# Mutating an antibody against a DUF4115 domain-containing protein

Our target was a DUF4115 domain-containing protein from Verrucomicrobiota, possibly a single domain of it. The site combined several strands with their neighbouring loops, and the binder was an antibody Fv.

The target sequence: MALNRKLSPILRGRPIVKYEARPGQLSITFADGSCLVVRLAGEAPPFSGTGTVEKVLEAGDRFSLVLESGSRLELTLAEPGASVSLRDGRGQVEYLG

The starting antibody: VH: QVQLVQSGAEVKKPGASVKVSCKASGYTFDQNMINWVRQAPRQGLEWMGMIILQFDNTRYAQKFKDRVTMTRDTSTSTVYMELSSLRSEDTAVYYCARWDIGGGGPRLAYWGQGTLVTVSS VL: DIVMTQTPLSLSVTPGQPASISCRSSESLRARNSYDFLYWYLHKPGQPPQLLIYLVDDRFSGVPDRFSGSGSGTDFTLKISRVEAEDVGVYYCMQFKKLLSTFGGGTKVEIK

Structure prediction before any mutation:
Amino acid sequence: MALNRKLSPILRGRPIVKYEARPGQLSITFADGSCLVVRLAGEAPPFSGTGTVEKVLEAGDRFSLVLESGSRLELTLAEPGASVSLRDGRGQVEYLG
Amino acid sequence: QVQLVQSGAEVKKPGASVKVSCKASGYTFDQNMINWVRQAPRQGLEWMGMIILQFDNTRYAQKFKDRVTMTRDTSTSTVYMELSSLRSEDTAVYYCARWDIGGGGPRLAYWGQGTLVTVSS
Amino acid sequence: DIVMTQTPLSLSVTPGQPASISCRSSESLRARNSYDFLYWYLHKPGQPPQLLIYLVDDRFSGVPDRFSGSGSGTDFTLKISRVEAEDVGVYYCMQFKKLLSTFGGGTKVEIK
């Protein structure tokens, strides 16, 4: 898998404080109020912990959120390049991909 | 509409523990993070730690990490802060506060009324 | 820990005159995308701390417009354009970067 060079520096250092799964969609809220929304090809995976983001890896429809602990949240995107958005705590777009 | 109501004042002896409660009301789906802050007499505000409610996950200030435990009871919307091995220096007013991440950006805006803990022999 | 240094330690102000309080952090408070995690509180005896300003320069609901915040990175300022009797108390800056918070040492504001 390859480093997402644009999203990784944006997310690095953000602690996860909320994880919200819906059919075909995952929302992750960070301590700064920013929200990552991911459209999924299937059900959201279980996530029993929290942590601070270190980096994002991608390969095709695979999206991996890597935490500083070494834990990974592995996601399968509904549509590569068109499934991920990040909005800041005021609702402004920080990333689309 | 958001309220944080804390338990009443306590008097403790050195070496004991104290457990202060903080009951949240006025919101249904915003249980992100509760912080604890204290102020000893003639001193400044001092952050002690926080709990991420969804994950039952805590972060503590280095000074308190060996003596403080923060827990939650989601059925009663209540957070607890327990401080063990009390010393006279732990005499302070203890506050809970909610980290709000709603529209307008993140802030620590809603505070409990405070709980006086007195540690004396 | 990020150290927060406030100046001055105390301030005696003639009513109606401006006041200015400085806060400096030991490292940048800037999030990668624009936020500096810097907050201002007023603490009066017998009351919980009151949030005045969040994210450097946003006034919290109900805070009079005579309060304003500015700065970025490591240097921040709270200004009161006209100090009133109700503004007496101890002012604190606070940072909340990386889920570990610290307060400045406080600035006592009095009316002379």

Residues were numbered sequentially along each chain, not by an antibody scheme. Every structure and outcome here was computed, not measured in an assay. Each mutant was compared with the best design so far, the template.

## Light-chain N33R

Introducing light-chain N33R was predicted to leave binding about the same. In CDR-L1, the asparagine had hydrogen-bonded to target E94, whereas arginine found no lasting partner. That bond therefore seemed dispensable, and the template stayed.

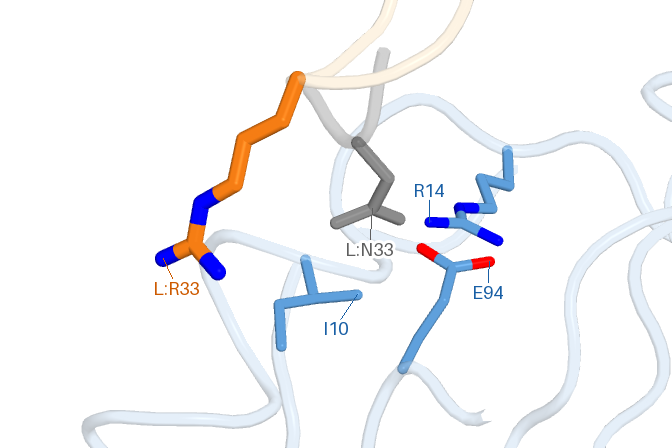
Light-chain N33R, with the old side chain gray, the new one orange, and target I10, R14 and E94 blue. In every panel, a dashed line is a polar contact in that particular model; a bond that most other predictions lack is treated as absent in the text.

## Heavy-chain F55V and light-chain D58E

According to the model, heavy-chain F55V with light-chain D58E greatly decreased binding. The CDR-H2 phenylalanine had covered a patch including target I16, V17 and T50, while the CDR-L2 aspartate had paired with target R90. Valine was probably too short for that patch, but this discarded mutant had no reliable pose to inspect.

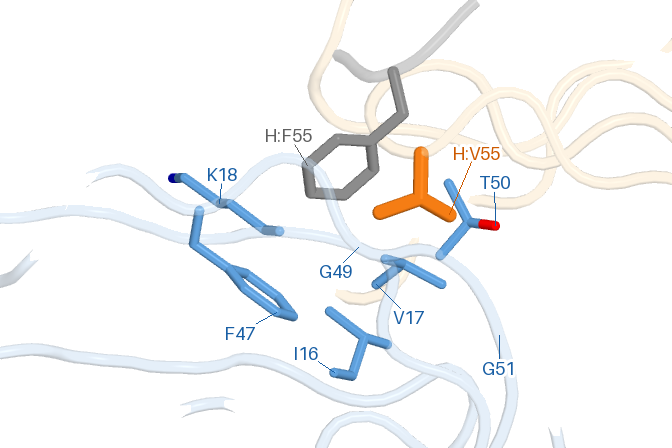
Heavy-chain F55V beside target I16, V17, F47 and T50.

## Light-chain D58I

The light-chain D58I mutant was expected to bind about as tightly as the template, and was not kept. Isoleucine gave up the salt bridge and only grazed target R90, suggesting that this charge pair contributed little.

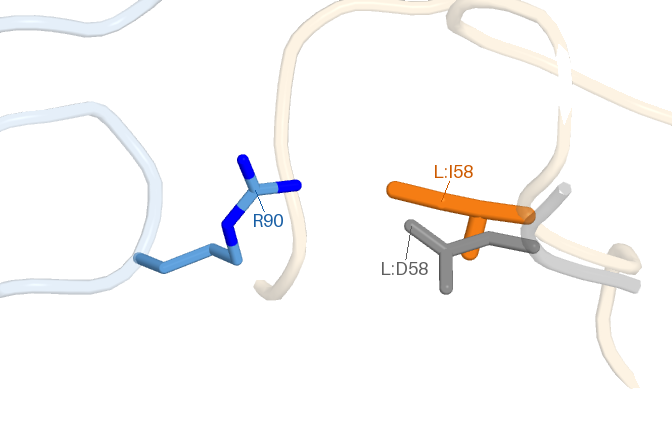
Light-chain D58I beside target R90.

## Heavy-chain N32Y

Introducing heavy-chain N32Y raised predicted binding. The CDR-H1 asparagine had made no consistent contact, but tyrosine rested against target K18 and T29, its larger ring plausibly filling a gap. Heavy-chain D30 also gained a salt bridge to target K18, while heavy-chain I101 left target T29. This became the template.

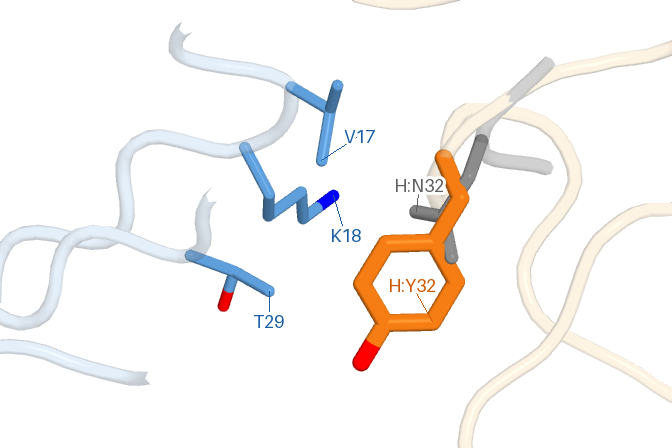
Heavy-chain N32Y beside target V17, K18 and T29.

## Heavy-chain D30G and light-chain D58N

In the model, heavy-chain D30G with light-chain D58N decreased binding. Both mutations removed salt bridges, to target K18 and R90 respectively. The earlier tolerance of light-chain D58I made D30G the likelier cause, though it was never tested alone. Neither was kept.

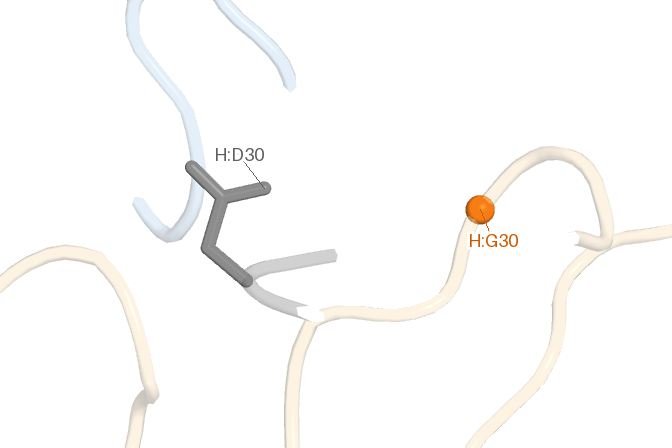
Heavy-chain D30G, with the old binder laid onto the new pose and no target residue close enough to draw.

## Heavy-chain G105M and light-chain F37I

The mutant combining heavy-chain G105M and light-chain F37I was predicted to bind less tightly than the template. In CDR-H3, methionine leaned on target R90, which glycine had only brushed. In CDR-L1, isoleucine lost the ring's contact with target D32. Either mutation could have been responsible, and both were dropped.

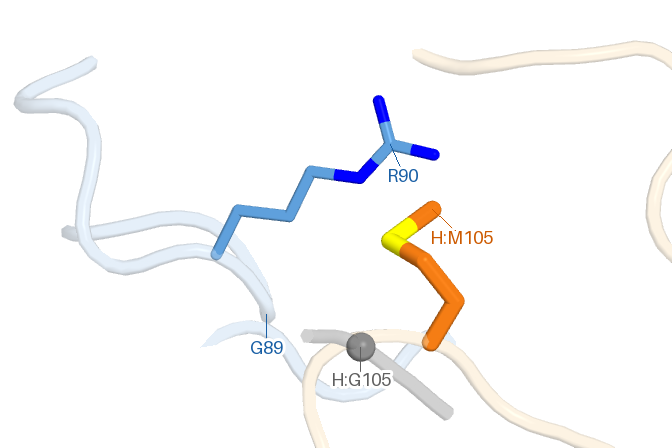
Heavy-chain G105M beside target G89 and R90.

## Heavy-chain Y32H and I52Y

Introducing heavy-chain Y32H and I52Y sharply lowered predicted binding. The old tyrosine had lain against target K18 and T29, and the CDR-H2 isoleucine against target V17. Lost packing or crowding was conceivable, but the mutant could not be placed with confidence. The template stood.

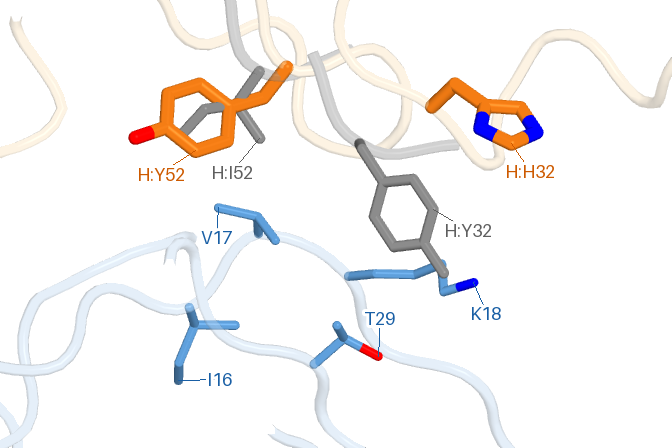
Heavy-chain Y32H and I52Y beside target I16, V17, K18 and T29.

## Heavy-chain F55M and light-chain L99I

According to the model, heavy-chain F55M with light-chain L99I decreased binding. Methionine kept most of the ring's partners but lost target G49, while the CDR-L3 isoleucine still met target P15 and A31. Heavy-chain D30 and Y32 also let go of target K18, hinting that the disturbance spread. The pair was set aside.

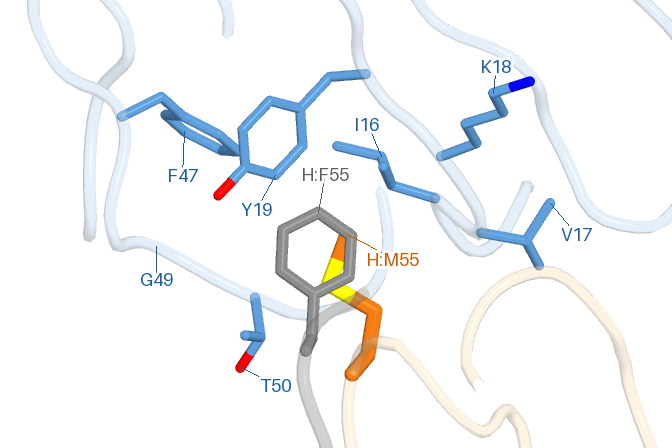
Heavy-chain F55M beside target I16, V17, G49 and T50.

## Heavy-chain F55W and R59Y

With heavy-chain F55W and R59Y, the modelled complex was about as tight as the template's. Tryptophan kept target I16 and V17, exchanged G49 and T50 for neighbours including Y19, and hydrogen-bonded to the F47 backbone. Tyrosine reached target P15, where arginine had only skimmed T52. The heavy-chain D30 salt bridge disappeared, so gains and losses perhaps cancelled. The template remained.

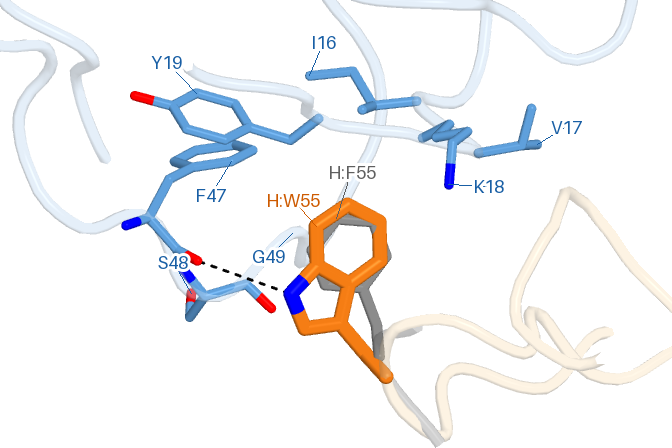
Heavy-chain F55W beside target I16, V17, Y19 and F47.

## Light-chain R32F and F37L

Introducing light-chain R32F and F37L was predicted to raise binding. The CDR-L1 arginine had touched target I10 but sat near the likewise positive R14. Phenylalanine instead settled against target G13, R14 and D32, while the new leucine scarcely reached D32. Replacing repulsion with packing was a plausible explanation, although neither mutation was isolated. Both entered the template.

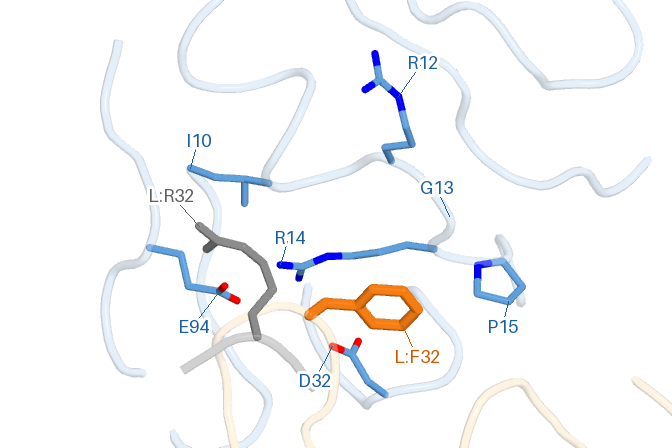
Light-chain R32F beside target I10, G13, R14 and D32.

## Light-chain L55E

In the model, light-chain L55E decreased binding. The CDR-L2 leucine had lightly touched target R90, and glutamate formed a salt bridge there. However, light-chain F32 lost target D32, and light-chain Y35 lost its hydrogen bond to the target G89 backbone. The bridge apparently did not repay those losses, so leucine stayed.

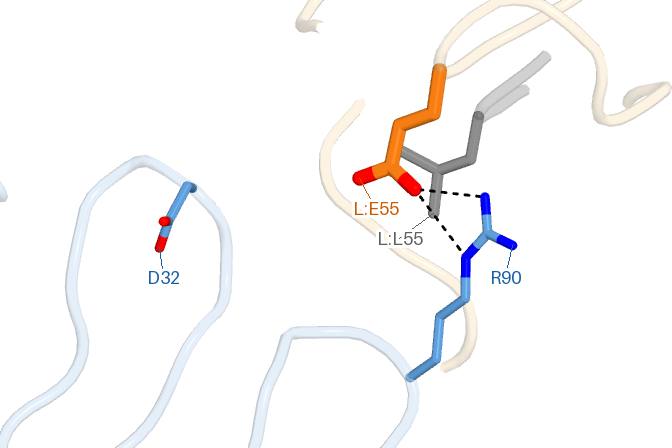
Light-chain L55E beside target D32 and R90.

## Light-chain L99Y

The light-chain L99Y mutant was expected to bind far less tightly than the template. Tyrosine retained target P15 and A31 and added a hydrogen bond to T52, while light-chain F32 lost target G13. These contacts did not explain so large a drop. Leucine was retained.

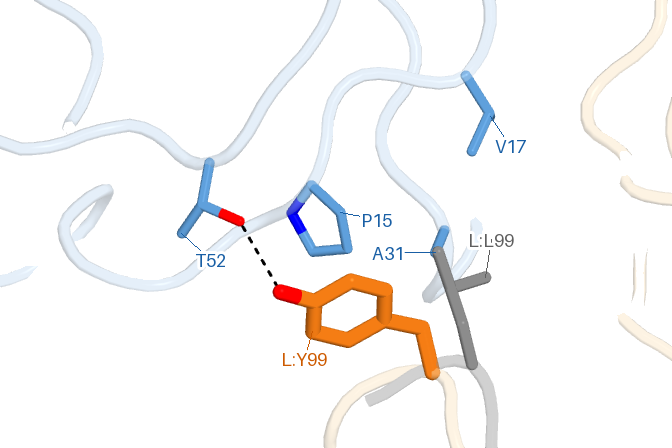
Light-chain L99Y beside target P15, A31 and T52.

## Light-chain F32Y

Introducing light-chain F32Y raised predicted binding. The ring still lay against target G13, R14 and D32, but tyrosine now hydrogen-bonded to the G13 backbone, and its own backbone bonded to R14. The hydroxyl seemed to anchor the ring without sacrificing packing. This became the template.

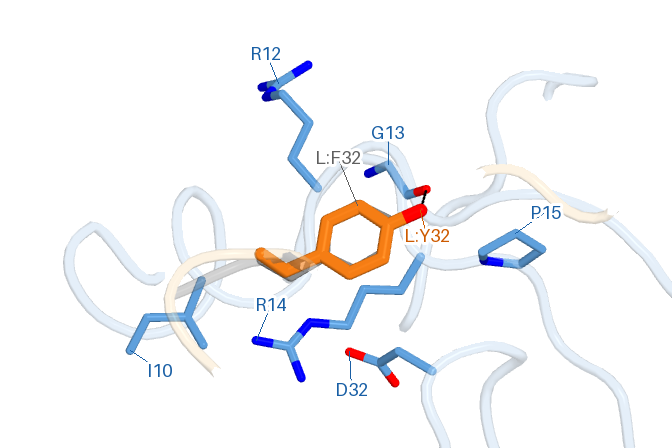
Light-chain F32Y beside target G13, R14 and D32.

## Light-chain S34I

According to the model, light-chain S34I greatly decreased binding. The CDR-L1 serine had hardly met target D88 and E94. Isoleucine pressed against both, and light-chain Y35 lost target D88. A greasy side chain may have deprived these acids of water, and the mutation was dropped.

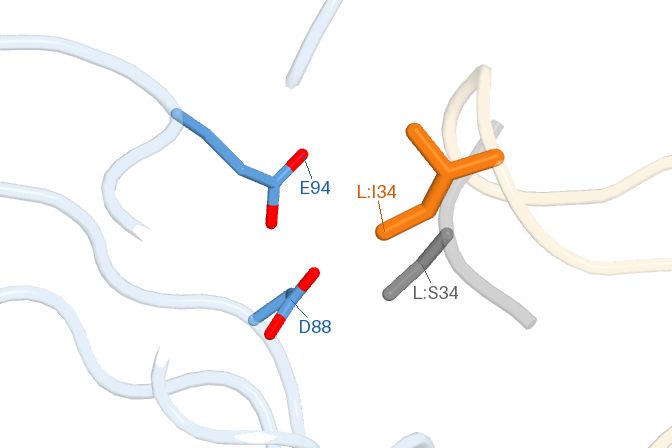
Light-chain S34I beside target D88 and E94.

## Heavy-chain F55V and P106I

With heavy-chain F55V and P106I, the complex was predicted to be much weaker than the template's. Phenylalanine had covered its patch around target V17, and the CDR-H3 proline had rested on target D32 and G33. No dependable pose emerged, so lost ring packing and an altered loop remained guesses. Neither mutation was kept.

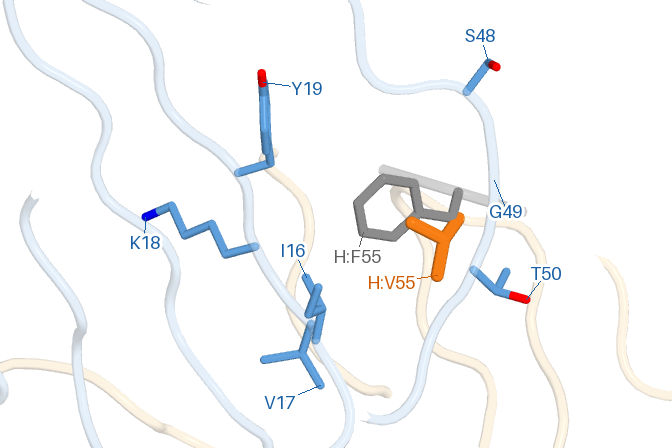
Heavy-chain F55V beside target I16, V17, S48 and T50.

## Heavy-chain I52F and Q54N

Introducing heavy-chain I52F and Q54N steeply lowered predicted binding. Phenylalanine kept target V17 and added T50, but the shorter asparagine lost glutamine's hydrogen bond to the target Y19 backbone and touched K18 instead. Heavy-chain G105 also lost its backbone bond to target G89, suggesting that these CDR-H2 mutations shifted the wider fit. The template held.

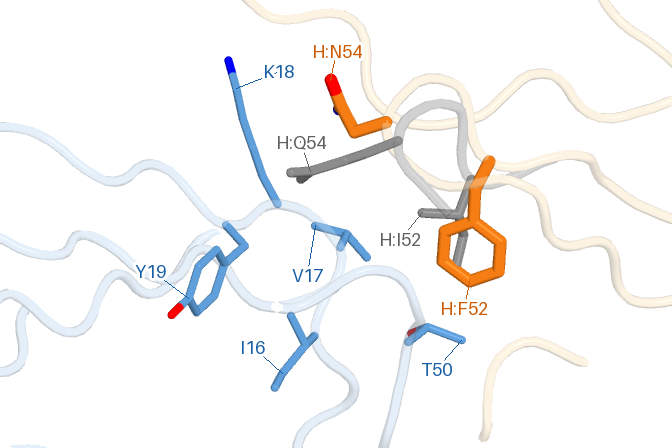
Heavy-chain I52F and Q54N beside target V17, K18, Y19 and T50.

## Heavy-chain N32Y with light-chain R32Y and F37L

The best design overall carried heavy-chain N32Y with light-chain R32Y and F37L. It was predicted to bind far better than the start, with a confidently modelled interface.

Its sequence: VH: QVQLVQSGAEVKKPGASVKVSCKASGYTFDQYMINWVRQAPRQGLEWMGMIILQFDNTRYAQKFKDRVTMTRDTSTSTVYMELSSLRSEDTAVYYCARWDIGGGGPRLAYWGQGTLVTVSS VL: DIVMTQTPLSLSVTPGQPASISCRSSESLRAYNSYDLLYWYLHKPGQPPQLLIYLVDDRFSGVPDRFSGSGSGTDFTLKISRVEAEDVGVYYCMQFKKLLSTFGGGTKVEIK

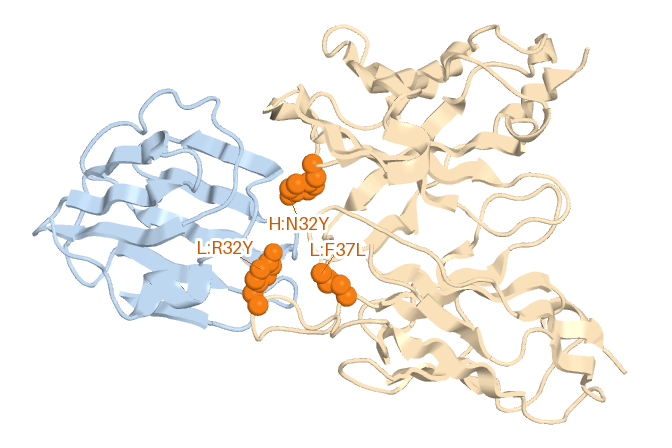
The final complex, with the target pale blue, the binder pale orange, and side chains differing from the start as orange spheres.

So what did this target want? Most clearly, the predictions favored tyrosine at position 32 of both chains: the heavy-chain ring against target K18 and T29, and the light-chain ring against the target G13–R14 loop, with a hydrogen bond to its backbone.

Around target V17, they favored an aromatic at heavy-chain 55, isoleucine at 52, and glutamine at 54 to reach the target Y19 backbone, though this evidence came from paired mutations. Heavy-chain G105 and P106 and light-chain Y35 held the target loops around D32 and G89, while leucine at light-chain 99 suited target P15 and A31.

The predictions argued against tyrosine at light-chain 99, hydrophobic bulk at light-chain 34 beside the target's acids, and glutamate at light-chain 55. Each of those made a new contact while a neighbour lost one. The favored binder had well-fitted rings and hydrogen bonds to the target backbone, with little apparent reliance on salt bridges to target R90.